# Designing a minibinder for a Bet v I/Major latex protein domain

The target is a Bet v I/Major latex protein domain-containing protein from Fabaceae.

Target sequence: MEEESKSKWEGKAMVEVVGTGAEVAWAVLEDFCNIHKWISLDTCYQVDGILGQPGLIRYCASTVEEGVGAEKTTTIKWAKEKILAIDPVQRCLTYEVVENNMGFKSYVATLKVLPIEGDGCKIEWGFVSDPVEGWSCQGLKSYVESTLQSMAKKIEFAYSTH

Starting binder sequence: SVPDEDLTPAQLYEKLEDFVDRALFMGGLPKYLPNQVEAYIELFPDNPEILQVLYDVLEENEEKVANFDDEEAMERVEELKEEIRRRLQ

Backbone model:
Amino acid sequence: MEEESKSKWEGKAMVEVVGTGAEVAWAVLEDFCNIHKWISLDTCYQVDGILGQPGLIRYCASTVEEGVGAEKTTTIKWAKEKILAIDPVQRCLTYEVVENNMGFKSYVATLKVLPIEGDGCKIEWGFVSDPVEGWSCQGLKSYVESTLQSMAKKIEFAYSTH
Amino acid sequence: SVPDEDLTPAQLYEKLEDFVDRALFMGGLPKYLPNQVEAYIELFPDNPEILQVLYDVLEENEEKVANFDDEEAMERVEELKEEIRRRLQ
Repeated sequence: MEEESKSKWEGKAMVEVVGTGAEVAWAVLEDFCNIHKWISLDTCYQVDGILGQPGLIRYCASTVEEGVGAEKTTTIKWAKEKILAIDPVQRCLTYEVVENNMGFKSYVATLKVLPIEGDGCKIEWGFVSDPVEGWSCQGLKSYVESTLQSMAKKIEFAYSTH
Repeated sequence: SVPDEDLTPAQLYEKLEDFVDRALFMGGLPKYLPNQVEAYIELFPDNPEILQVLYDVLEENEEKVANFDDEEAMERVEELKEEIRRRLQ
């Protein structure tokens, strides 16, 4: 049996999406190469593989512009992410980072959409990662939590029936 | 496409919210946030509404910075908050 390493980082976050059924939230996550419409990324597109199947690879990129006025510097960070498993019945998607310029060596994420009683659903995002230089486990959890909250708000705004 | 020197407090706040999200994605929040706040303090050294926005952004995000276990970054955040307080007096 593989021994669990204390150097591995693990985290999980969950958010409720109000007024939107699980099927809608799942459609957002399942549309793997358009995730930039729902989170703070500049770019997302298909690089390889077949839509909706394991082996599909997306390119994701974001920029930050540092400084003010004439002394601005732009930094671009990117990752290619590959679907390892996708189950539309269980509404569960697993992917890994395969190439990136952020120092990730091993990162696997699992996203699930869960129904709730009443009006809404939950989105759960868990990860297992080797330590990444320049990050901490709590820092990575903060990113996942913040991203889920932003995604939920965007979904609610887009699909609100009020 | 508003030049930095012409930003209103509301525009700056929205720009910094987006900046924080991007800096988190890049794993750079402990580095980028204090640097960017310091740059805006230098651009708006005597504008109380802007300085208050900068203070509020630091307050709202200091736990996220602390989660990176970067003592130097946390010292910078506290120093910037104190600098802003002095300017607002």

All structures and binding outcomes here are computed predictions, untested by experiment.

## 1. N67M

Problem: What does N67M, in the binder's third helix, do to the starting design?

Solution: Predicted affinity is about the same, so the start remains the parent, the best design so far. N67 hydrogen-bonds to target S136, G139 and S142 and touches Q138, whereas methionine only rests against S142. Those bonds appear dispensable.

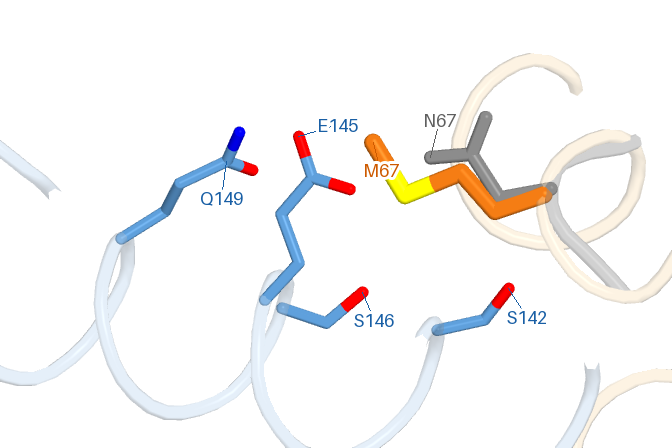
N67M near target S142 and S146, with the old binder laid onto the new pose, the old side chain gray, the new one orange and target residues blue. Each close-up shows one of several predicted models, with close polar atoms joined by dashes; the text counts only contacts that most of the models share.

## 2. M26D

Problem: How does a negative charge in helix 1, M26D, affect binding?

Solution: Predicted binding holds steady, and the parent stays. Methionine lies against target V64, T75 and K77. Aspartate keeps only K77 but forms a salt bridge with it, which may offset the lost packing.

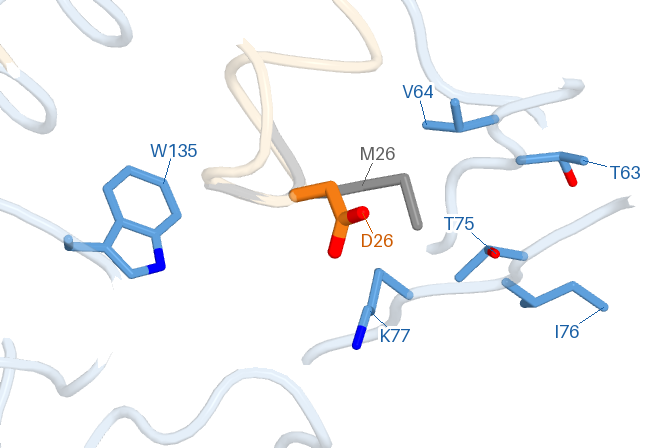
M26D beside target V64, T75 and K77.

## 3. Y40L

Problem: What follows from Y40L in helix 2?

Solution: The variant is predicted to bind worse and is dropped. Tyrosine packs against V68 in a target loop. The smaller leucine may cover it less well, though the variant has no reliable pose to confirm this.

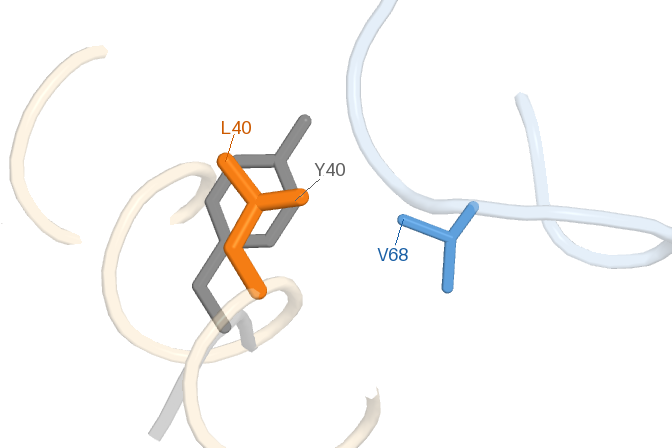
Y40L beside target V68.

## 4. F68Y

Problem: F68Y adds a hydroxyl to a ring in helix 3. What is the effect?

Solution: Predicted affinity is essentially unchanged, and F68 stays. Phenylalanine touches target W135 and G139, while tyrosine retains only G139, apparently at little cost.

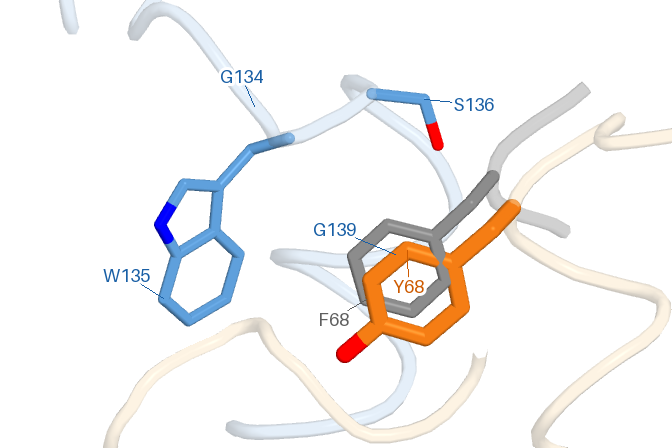
F68Y near target W135 and G139.

## 5. M26Y

Problem: How does an aromatic ring in helix 1, M26Y, compare with the parent's methionine?

Solution: The two are predicted to bind similarly, so the parent stands. Tyrosine keeps target K77 and trades V64 and T75 for M102, while binder N67 gains packing against target S142. The exchange seems roughly even.

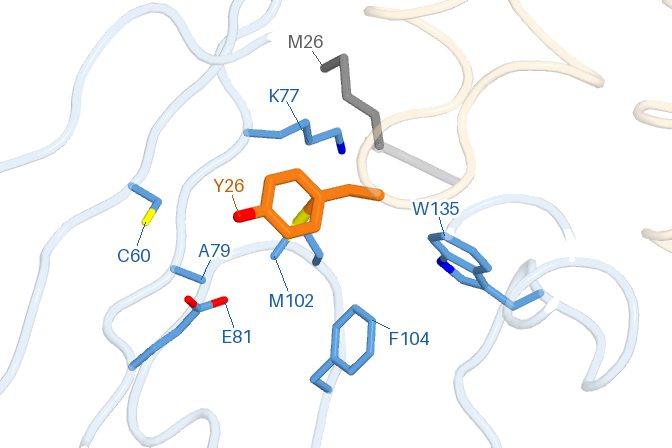
M26Y near target K77 and M102.

## 6. G27K and F68L

Problem: What happens when G27K, in the loop after helix 1, is paired with F68L in helix 3?

Solution: Predicted affinity decreases sharply, and neither mutation is kept. In the parent, G27 grazes target G134 and W135, and F68 sits against target W135 and G139. The variant cannot be placed confidently. Crowding by lysine or loss of the ring could be responsible.

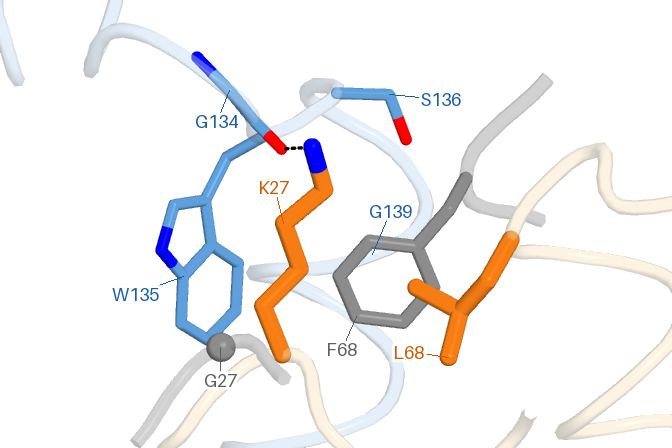
G27K and F68L near target G134, W135 and G139.

## 7. D21E and R22K

Problem: D21E and R22K reshape neighbors in helix 1 while preserving their charges. How does the pair fare?

Solution: It is predicted to improve binding, and this variant becomes the parent. D21 only brushes target S40 and S146, whereas the longer glutamate hydrogen-bonds to S40 and S150. Lysine keeps arginine's salt bridge to target D42, gives up its hydrogen bonds to S62 and T63, and packs against S40. Binder D18 also gains a hydrogen bond to target S40. This polar network may explain the gain, but neither mutation can be credited alone.

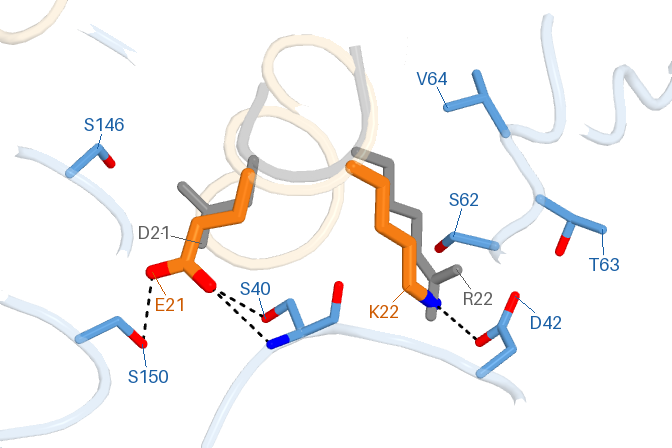
D21E and R22K among target S40, D42, S62 and S150.

## 8. K15I and E21Y

Problem: What comes of removing two charges from helix 1 with K15I and E21Y?

Solution: The variant is predicted to bind far worse and is set aside. Isoleucine removes a like charge near target K72, but tyrosine replaces the glutamate that bonds to target S40 and S150. Losing those bonds may outweigh any relief of repulsion, although paired mutations and an uncertain pose leave the cause open.

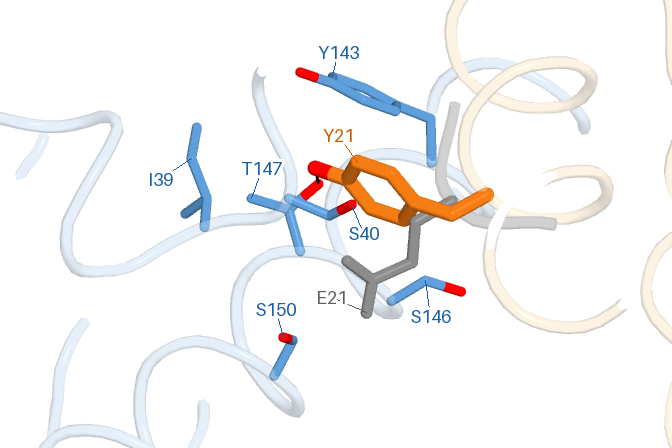
E21Y near target S40, S146 and S150.

## 9. G27F

Problem: How does binding respond to G27F in the loop after helix 1?

Solution: Predicted affinity decreases, so glycine stays. Where glycine made only glancing contact, phenylalanine packs against target M102, F104, W135 and L140, and its backbone bonds to W135. However, binder D18 loses target S40, and binder F25 loses target K77. The added bulk may unsettle the neighboring interface.

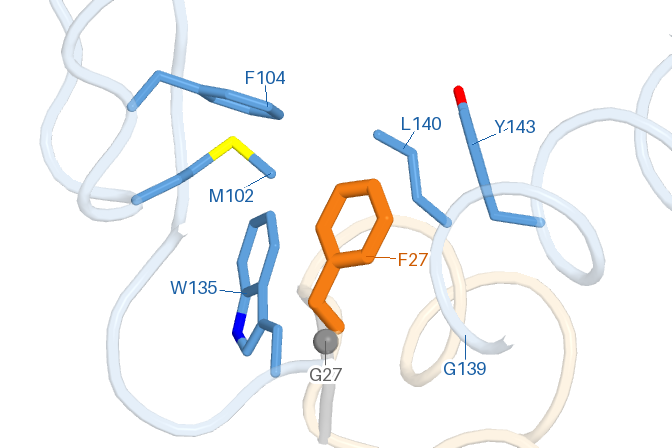
G27F among target M102, F104, W135 and L140.

## 10. G28Q

Problem: What about the adjacent glycine, in helix 2, with G28Q?

Solution: Predicted binding is much the same, and the parent is retained. Neither residue makes lasting contact with the target, which probably explains the tolerance.

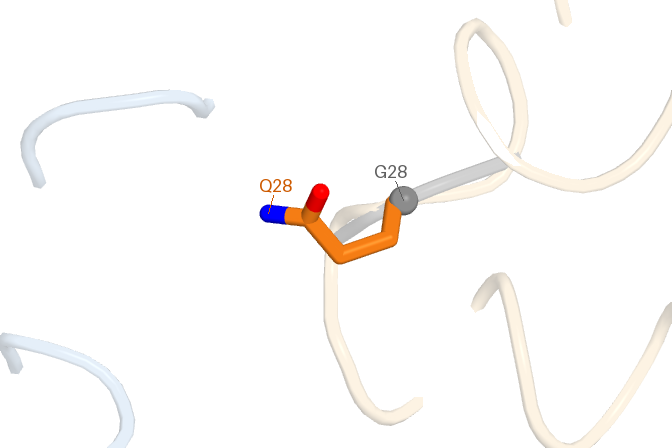
G28Q, with no target residue close enough to be drawn.

## 11. Y32F

Problem: Y32F removes a hydroxyl in helix 2. What results?

Solution: Predicted affinity increases, and Y32F joins the parent. The ring still meets target V64 and E66 and now reaches T75, while binder N35 gains a hydrogen bond to target E66. A less polar ring may settle more easily against these strands.

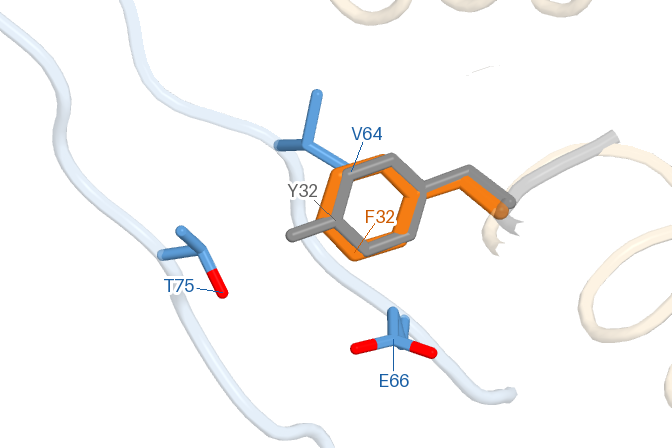
Y32F beside target V64, E66 and T75.

## 12. F25I

Problem: What does exchanging a ring for a branched side chain, F25I, do in helix 1?

Solution: It is predicted to impair binding severely, and F25 stays. Phenylalanine nestles among target L41, S62, K77, M102 and Y143. The variant has no dependable pose, but isoleucine plausibly lacks the reach to fill this site.

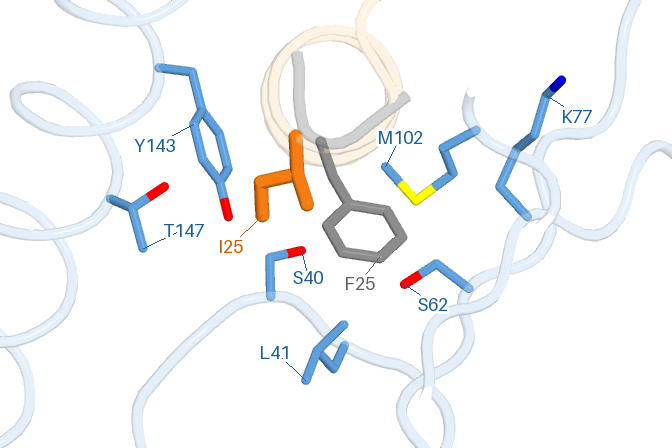
F25I among target L41, S62, K77, M102 and Y143.

## 13. F25D

Problem: How does a charge fare at the same position, with F25D?

Solution: This variant is also predicted to bind far worse and is discarded. Its placement is uncertain. A short carboxylate would probably lose the ring's packing and be costly to bury beside target L41, M102 and Y143.

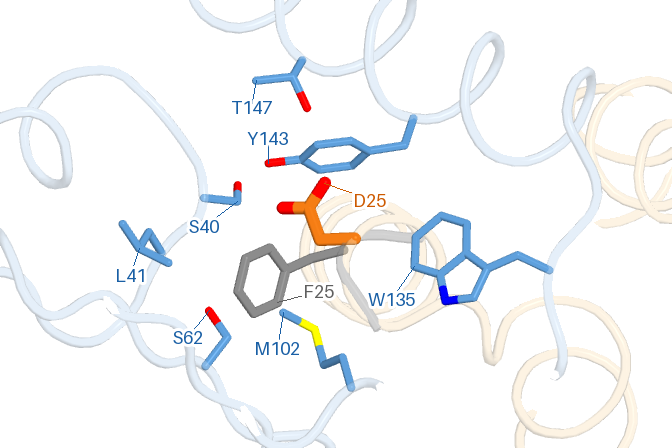
F25D laid onto the parent's pose, near target L41, M102 and Y143.

## 14. F19I

Problem: What is the effect of F19I, also in helix 1?

Solution: Predicted affinity falls steeply, so F19 remains. Its ring leans on target V64, whereas isoleucine holds no steady contact. Binder F25 also loses target S62 and K77, suggesting that F19 helps seat the helix. New contacts, including a salt bridge from binder K15 to target E65, evidently do not compensate.

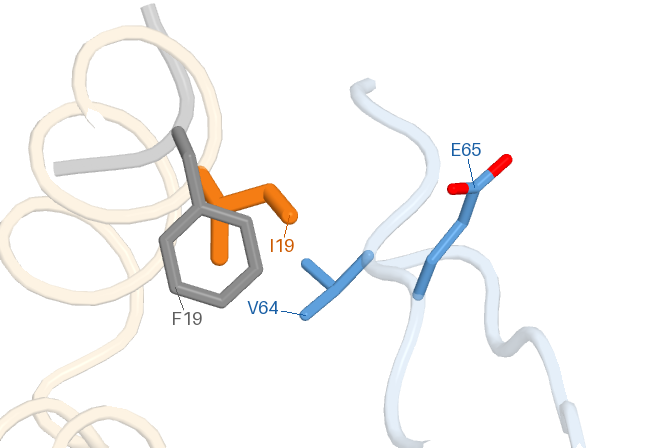
F19I beside target V64 and E65.

## 15. F25L and F32M

Problem: What happens with F25L in helix 1 and F32M in helix 2 together?

Solution: Binding is predicted to be much worse, and both rings are retained. Leucine keeps target M102 and Y143 but loses L41, S62 and K77. Methionine keeps target E66 but loses V64 and T75, and binder N35 no longer bonds to target E66. Thinner packing at either position could contribute.

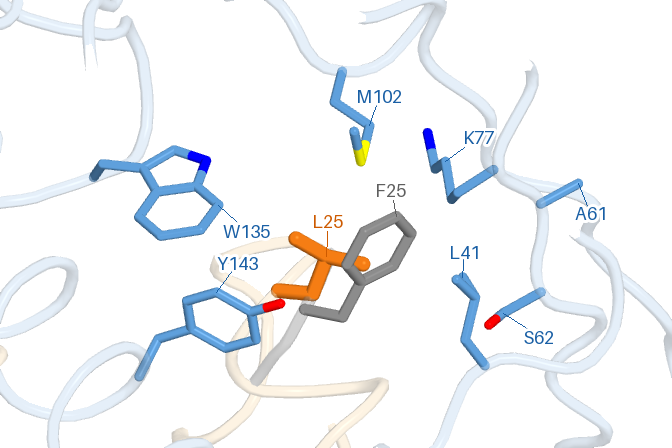
F25L among target L41, S62, K77, M102 and Y143.

## 16. L24E

Problem: How does L24E, in helix 1, compare with the parent?

Solution: The mutation is predicted to impair binding greatly and is not kept. Leucine's packing against target Y143 gives way to a hydrogen bond with S146, and binder N35 loses its bond to target E66. A polar contact seems a poor substitute for covering the aromatic ring.

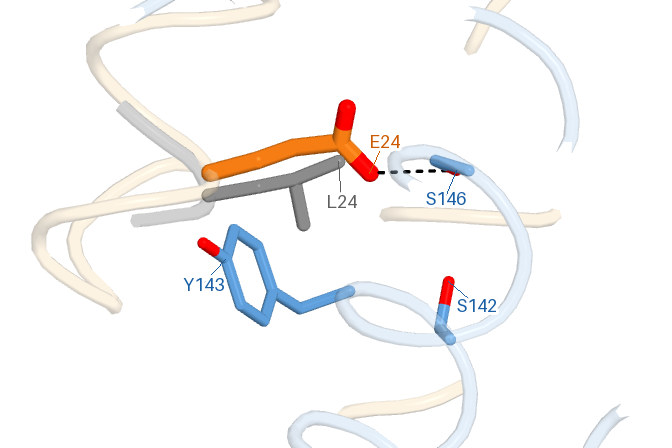
L24E near target S142, Y143 and S146.

## 17. M26Q

Problem: What does a neutral amide in helix 1, M26Q, do?

Solution: The variant is predicted to bind far better and becomes the parent. Before the mutation, methionine touches target S62, T63, V64, T75 and K77. Glutamine still packs against V64 and K77, and it hydrogen-bonds to the S62 side chain and the backbones of S62 and T75. Its amide can both donate and accept hydrogen bonds at about methionine's reach. That may explain why it helps where aspartate and tyrosine made little difference, although those were tried in an earlier parent.

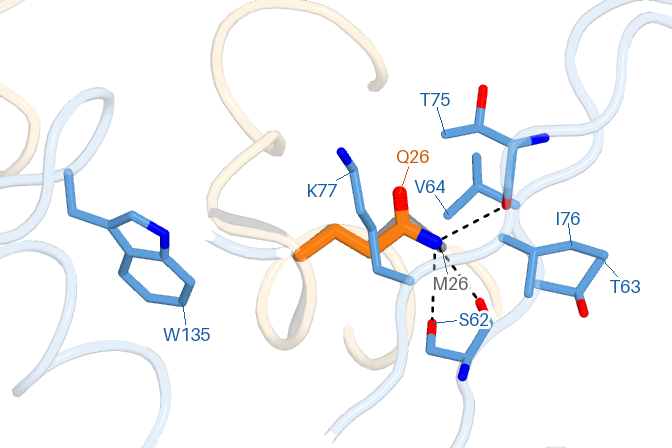
M26Q among target S62, V64, T75 and K77.

## The resulting design

The best design overall carries D21E, R22K, M26Q and Y32F, and it is predicted to bind far better than the start.

Final binder sequence: SVPDEDLTPAQLYEKLEDFVEKALFQGGLPKFLPNQVEAYIELFPDNPEILQVLYDVLEENEEKVANFDDEEAMERVEELKEEIRRRLQ

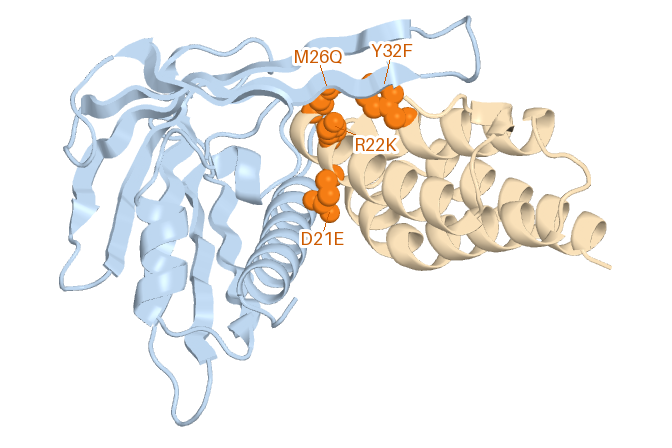
The whole final complex, with the target pale blue, the binder pale orange and the side chains that differ from the start as orange spheres.

## What this target wants from a binder

The predictions favor an interface built on aromatic and hydrophobic packing. Binder F25 sits among target L41, M102 and Y143, with binder L24 also covering that tyrosine. Binder F19 and F32 meet target V64, and binder Y40 rests on target V68. At position 32, phenylalanine is preferred to tyrosine.

Alongside this packing, they favor polar side chains that reach specific partners. Glutamine at binder position 26 bonds to the backbone of the target's strands. Glutamate at 21 and lysine at 22 are favored as a pair, and in the final model they engage target S40, D42, S62 and S146.

The predictions disfavor replacing the rings at binder positions 19, 25 and 40 with smaller aliphatic side chains, placing acids at 24 or 25, and adding bulk at G27, even when that bulk makes new contacts.